# Shaping a minibinder for an NADH dehydrogenase subunit

The target is NADH dehydrogenase [ubiquinone] 1 alpha subcomplex subunit 8-A, from Streptophytina.

Target sequence: MASATVDPSGNPIPTSAVLMAASKHLAVKCRSENLAFIKCKKKDPNPEKCLDKGREVTHCVLNLLKSLHQTCPKELDAYAGCLYYYTNEFDLCRKEQEVFEKACSLSE

Starting minibinder, 78 residues: MNLLEFLSKYNGGSLADQRNEGRLLIVHLLMESDDPKDRAEARKIFRNLRKMYRREYGEEADEDFDELAKELGIDDDQ

Computed backbone of the complex, before any changes:
């Protein structure tokens, strides 16, 4: 079975396969949020001290996935489905990756 | 070596480096989850990334992954 990529309201579900499909976009578009969270966790491993930073990462990621699903839903679903089927064996999904990354290019 | 140092060492700015960075950031996020299914998934992704980095960068990257596992709280499943 392909993994669910959206909830009943049409919002993206951040499963591991969906997140992995968007890994390049996440690294570019949510870089500062991710780095701030990592720096916070490095400075103070107490989970309560970094909740705000973690929330900022979550907000950025969900907005990114929403945008990708609006721009290239078919391509995202195909790539995420491939990653889900092969348990994130990245080399087995290179065709789907190329199609998705062309449809949702970072150069825009 | 911590996660920030790892990302700095292996991110030369290429699209492939950015993708791999994103994958490691996702592992970090999933390991922070209270849901043990998310953490189990993160461990699977981590193993796949380790294979990829070993293939691309050799034994040095594999040794760096040992240290990264400690920071992320990832043990080889006993």
């Amino acid at each position: 079975m392909a993994s669910a990529t959206v909830d009943p309201s049409g919002n993206p579900i951040p499963t591991s396969a969906v997140l992995m499909a968007a890994s390049k976009h996440l690294a570019v578009k949510c870089r500062s949020e991710n780095l701030a969270f990592i720096k916070c966790k490095k400075k103070d491993p107490n989970p309560e001290k970094c909740l705000d930073k973690g929330r900022e990462v979550t907000h950025c990621v969900l907005n990114l996935l929403k945008s990708l699903h609006q721009t290239c839903p078919k391509e995202l679903d195909a790539y995420a489905g491939c990653l889900y089927y092969y348990t994130n064996e990245f080399d087995l999904c290179r065709k789907e990756q190329e199609v998705f990354e062309k449809a949702c290019s970072l150069s825009e | 070596m911590n996660l920030l140092e790892f990302l700095s060492k292996y991110n030369g700015g290429s699209l492939a480096d950015q993708r791999n960075e994103g994958r490691l950031l996702i592992v970090h996020l999933l390991m922070e989850s209270d849901d043990p299914k998310d953490r189990a998934e993160a461990r699977k992704i981590f193993r796949n990334l380790r294979k990829m980095y070993r293939r691309e960068y050799g034994e040095e990257a594999d040794e760096d992954f040992d240290e990264l596992a400690k920071e992320l709280g990832i043990d080889d499943d006993q």

The binder's second helix lies across a hydrophobic surface that includes target Leu19, Met20 and Phe37, bordered by the charged target residues Lys24, Arg31, Lys41 and Glu101. Its first helix touches target Ile38, and its third reaches target Phe90. Nothing here has been assayed: all structures and effects on binding are model predictions.

Each candidate adds substitutions to the reference, the best design so far.

## The second helix and its flanks

Problem: What does L15W+R23Q+E32F do to the starting design?

Solution: Predicted affinity falls. In the reference, binder Leu15 touches target Lys24, binder Arg23 lies against target Met20 and Phe90, and binder Glu32 pairs with target Lys41. Phenylalanine cannot keep that salt bridge, but the candidate has no reliable pose and no single culprit emerges.

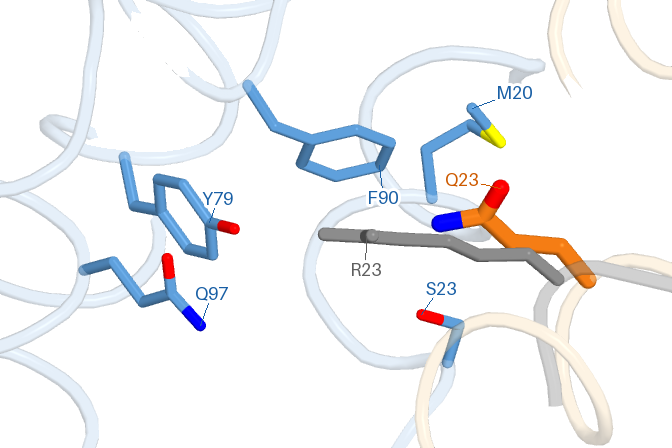
R23Q, with the old side chain gray, the new one orange, and target residues including Met20 and Phe90 blue. Each close-up shows one of several predicted models, with close polar atoms joined by dashes; the text goes by what most predictions agree on, which may be fewer bonds.

Problem: How does E21R+L30A fare?

Solution: It comes out behind in the prediction. Binder Glu21 normally forms a salt bridge with target Arg31, while binder Leu30 only grazes target Ser16. Facing arginines may repel, though the new placement is uncertain.

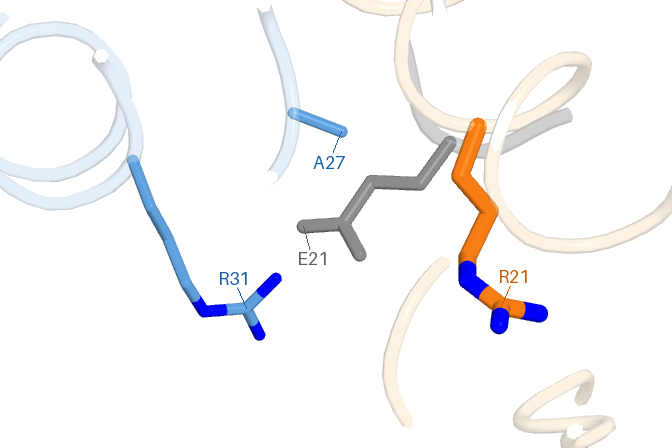
E21R laid onto the reference pose, beside target Ala27 and Arg31.

Problem: What about R23M alone?

Solution: Predicted affinity falls. Methionine might seem suited to target Met20 and Phe90, yet the binder can no longer be placed confidently. Arginine's reach or charged tip probably matters.

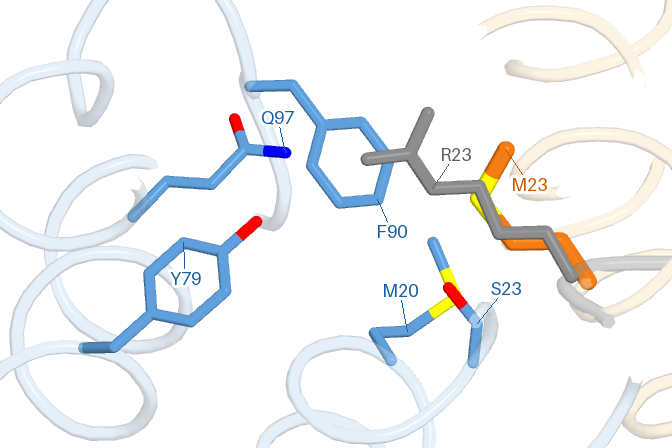
R23M near target Met20, Phe90 and Gln97.

Problem: Where does N2T+L49A land?

Solution: Behind the reference in the prediction. Binder Asn2 originally touches target Lys42, and binder Leu49 meets target Phe90. Alanine could leave that ring less covered, but there is no dependable pose to check.

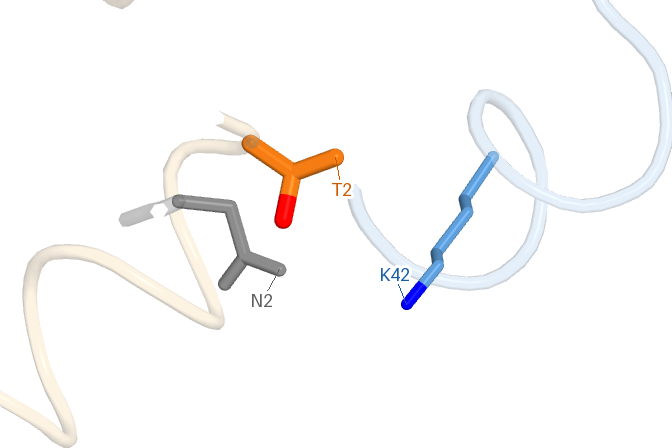
N2T beside target Lys42.

Problem: What happens with the charge reversals R19E+R23D+R55E?

Solution: Predicted affinity falls. Binder Arg19 and Arg55 form salt bridges with target Glu101 and Asp91 in the reference. The new geometry is unresolved, but acids would plausibly turn both attractions into repulsions.

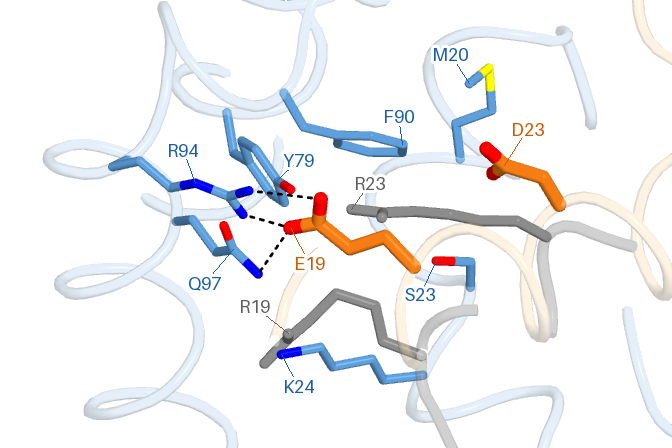
R19E and R23D near target Met20, Lys24, Phe90 and Gln97.

Problem: How does the hydrophobic pair R19F+E32L compare?

Solution: This candidate comes out behind in the prediction, with no trustworthy pose. Neither new side chain can form the old salt bridges to target Glu101 and Lys41, which may be the cost.

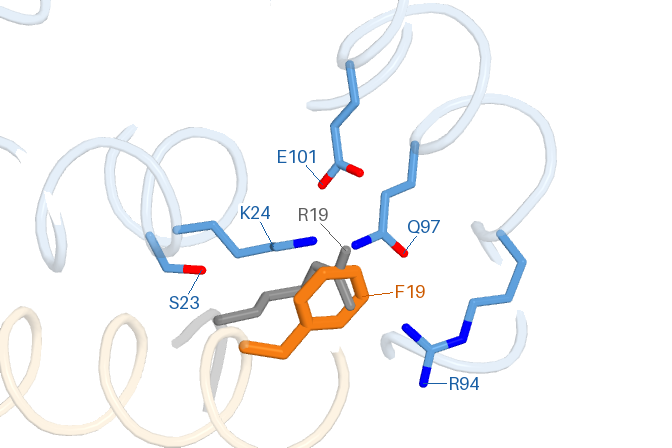
R19F near target Lys24, Gln97 and Glu101.

## Around target Lys24 and Met20

Problem: What is the effect of L15E?

Solution: Predicted affinity rises, and this becomes the reference. Like the leucine before it, binder Glu15 rests against target Lys24, but it adds a salt bridge. That attraction apparently outweighs the like charge of nearby target Glu101.

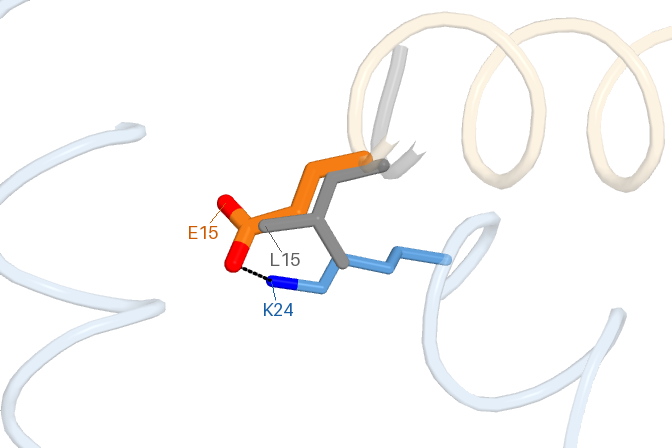
L15E beside target Lys24.

Problem: With L15E carried forward, what does R23W do?

Solution: Predicted affinity falls sharply. Tryptophan keeps the contacts with target Met20 and Phe90 and adds hydrogen bonds to the target's Met20 backbone and Ser23. These contacts do not explain the loss.

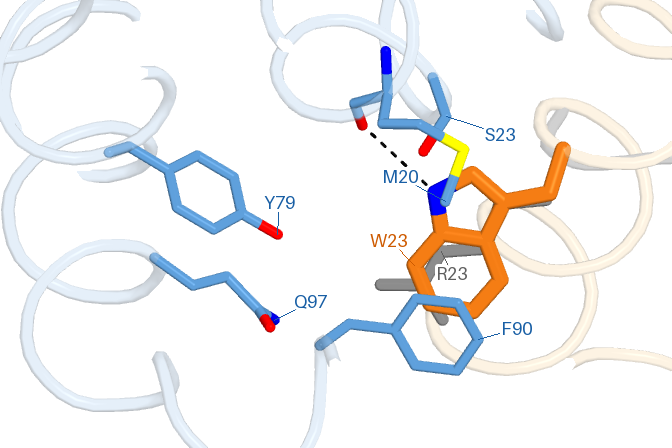
R23W among target Met20, Ser23 and Phe90.

Problem: How does R19F+N48P+L49Y turn out?

Solution: It comes out far behind in the prediction and cannot be positioned reliably. The substitutions remove the side chains that pair with target Glu101 and hydrogen-bond to the backbone of target Asn88. Proline may also disrupt the binder's third helix.

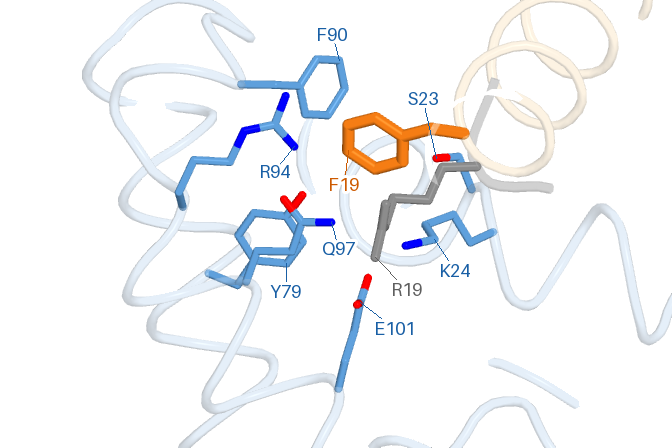
R19F with target Lys24, Phe90, Gln97 and Glu101.

## The second helix's far end and adjoining loop

Problem: Does L29I make a difference?

Solution: Predicted affinity is about level, so the reference stays. Both isomers touch target Val57, suggesting some tolerance of shape. Elsewhere, binder Asn48 gains a contact with target Phe90.

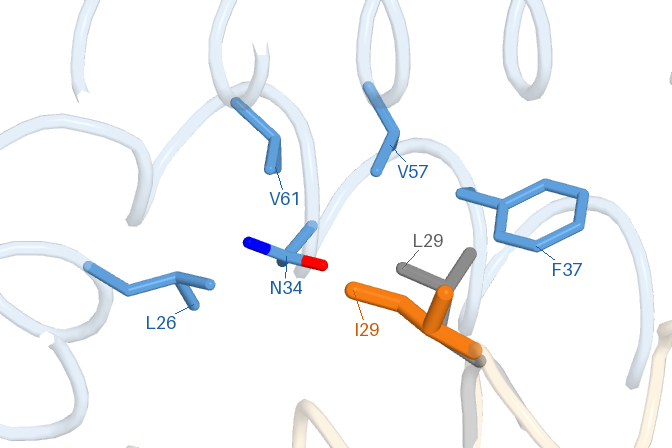
L29I near target Phe37 and Val57.

Problem: What does D35Y do?

Solution: Predicted affinity hardly moves, and the substitution is not kept. Neither aspartate nor tyrosine at this binder loop position makes lasting contact with the target.

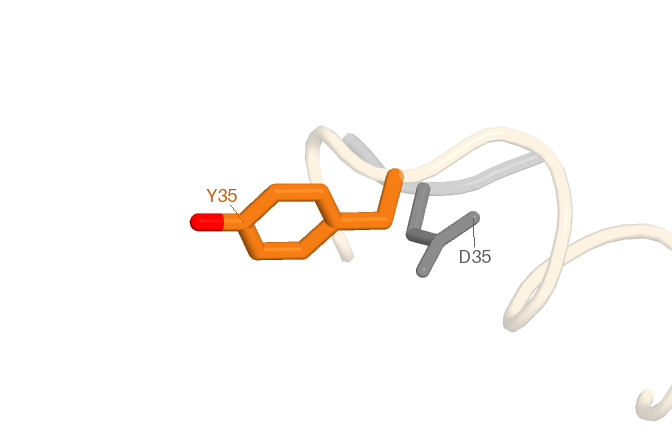
D35Y, with no target residue close enough to draw.

## From the target's Asn88 loop to Glu101

Problem: How does Q18K+N48I fare?

Solution: It comes out ahead in the prediction and becomes the reference. Binder position 18 only brushes the target before and after. Binder Ile48 trades asparagine's hydrogen bond to the target Asn88 backbone for packing against target Asn88, Glu89 and Phe90, while binder Glu15 no longer sits close to target Glu101. The added packing is a plausible cause, but neither substitution is tested alone.

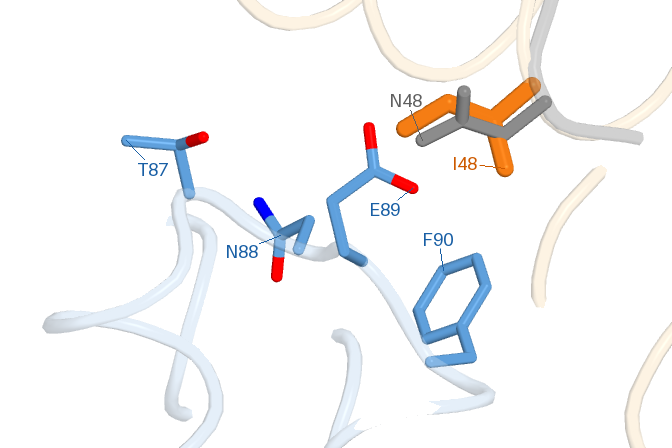
N48I beside target Asn88, Glu89 and Phe90.

Problem: What follows from R19M?

Solution: Predicted affinity falls. Methionine still touches target Lys24 and Gln97, but the salt bridge to target Glu101 and a backbone hydrogen bond with target Ser23 disappear. Binder Arg55 also loses target Asp91. Contacts gained elsewhere apparently cannot replace these polar interactions.

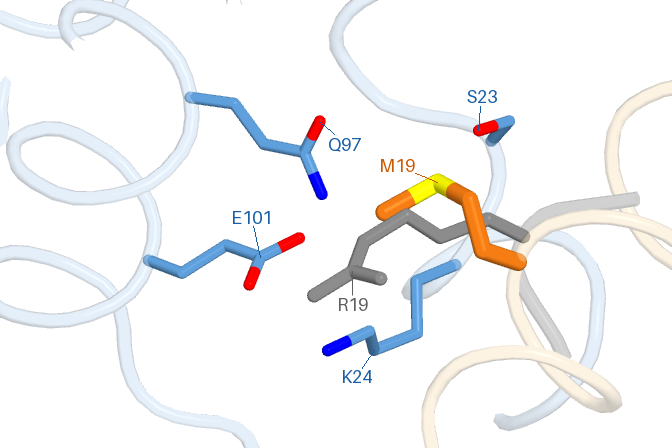
R19M near target Ser23, Lys24, Gln97 and Glu101.

Problem: Where does R19K+R23F+I45M land?

Solution: Far behind in the prediction, with no credible pose. Lysine preserves the charge facing target Glu101 but has a shorter reach, and the other substitutions replace two neighbors of target Met20. Their effects cannot be separated.

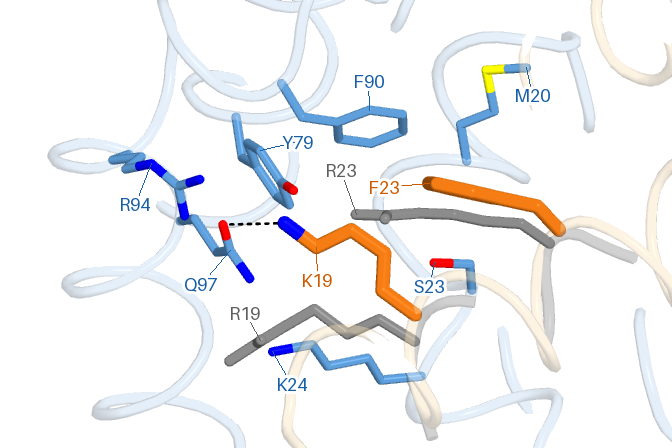
R19K and R23F near target Met20, Lys24 and Phe90.

## The interface's center and periphery

Problem: How does D35Y behave on the current reference?

Solution: Predicted affinity is essentially unchanged, and the reference stands. Once more, neither side chain steadily engages the target.

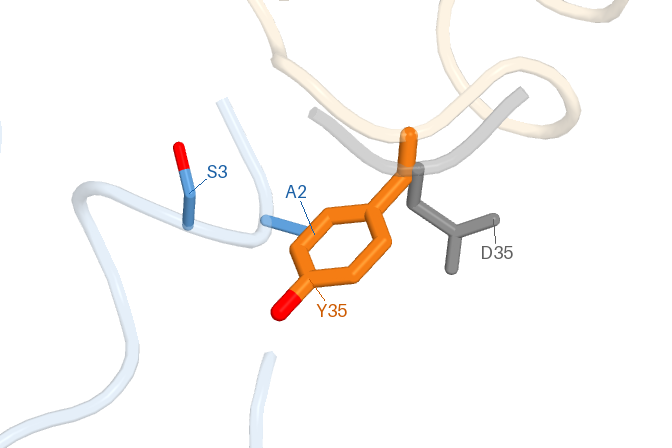
D35Y with target Ala2 and Ser3.

Problem: What about I26V+D35Y+D64S?

Solution: Predicted affinity rises, and all three substitutions join the reference. Binder Val26 keeps target Leu19 and Met20 but gives up target Ser23 and Leu26, while binder positions 35 and 64 make no stable contact. Binder Arg23 gains a hydrogen bond to target Gln97, and binder Lys18 settles against target Val28. Binder Arg19 adds packing with target Glu101 and loses its bond with target Ser23. The smaller valine may let the helix reseat, though no candidate isolates it.

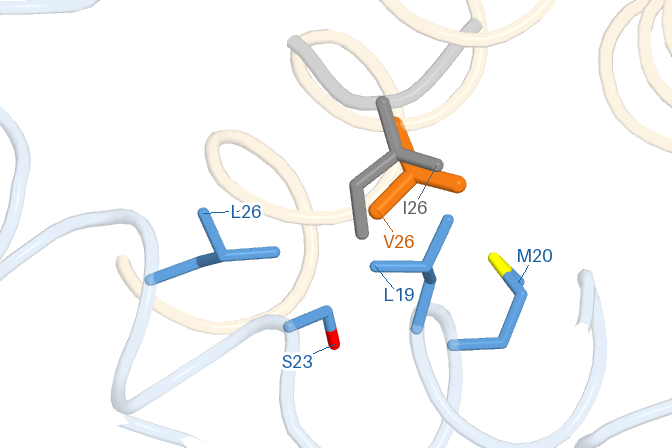
I26V among target Leu19, Met20, Ser23 and Leu26.

Problem: What does L4F+R19Q+E21Y do?

Solution: Predicted affinity falls steeply. Binder Phe4 keeps target Ile38 but loses target Lys39. Binder Gln19 hydrogen-bonds to target Gln97, and binder Tyr21 lies against target Ala27 and Arg31. Salt bridges to target Glu101, Arg31 and Asp91 vanish, probably outweighing a new one between binder Glu71 and target Lys42.

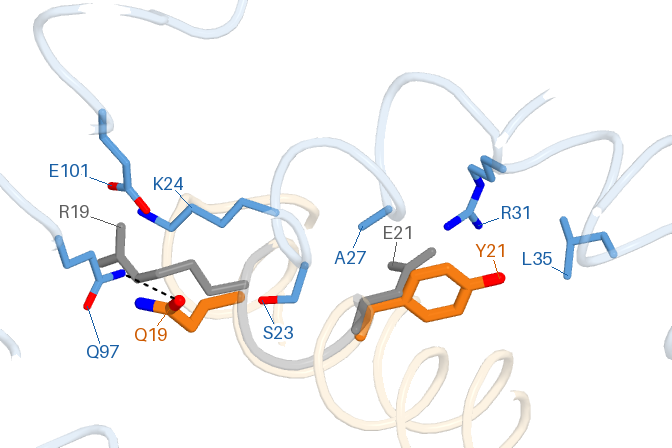
R19Q and E21Y near target Ala27, Arg31, Gln97 and Glu101.

## The whole interface

The best design carries L15E+Q18K+I26V+D35Y+N48I+D64S. It comes out far ahead of the start in the prediction, with a confidently modelled interface.

Final sequence: MNLLEFLSKYNGGSEADKRNEGRLLVVHLLMESDYPKDRAEARKIFRILRKMYRREYGEEADESFDELAKELGIDDDQ

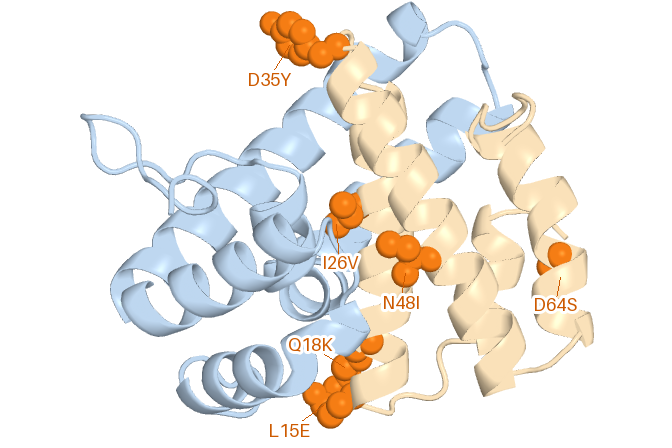
The final complex, with the target pale blue, the binder pale orange, and side chains that differ from the start as orange spheres.

The predictions favor a hydrophobic center bordered by matched charges. Binder Val26 covers target Leu19 and Met20, and binder Leu29 meets target Phe37 and Val57, with isoleucine about as good at position 29. Binder Ile48, Leu49 and Met52 gather around target Phe90. Aliphatic side chains appear to suit these positions.

Around them, the favored design places binder Glu15, Glu21 and Glu32 opposite target Lys24, Arg31 and Lys41, and binder Arg19 and Arg55 opposite target Glu101 and Asp91. Binder Arg23 combines packing on target Met20 and Phe90 with a hydrogen bond to target Gln97. Single substitutions support glutamate at binder position 15 and arginine at 19 and 23; the evidence for the other charges comes from combinations.

The predictions argue against reversing these charges or trading them for hydrophobic bulk. Above all, they favor keeping binder Arg19 and Arg23: every candidate that replaces either comes out behind, even when it makes new contacts.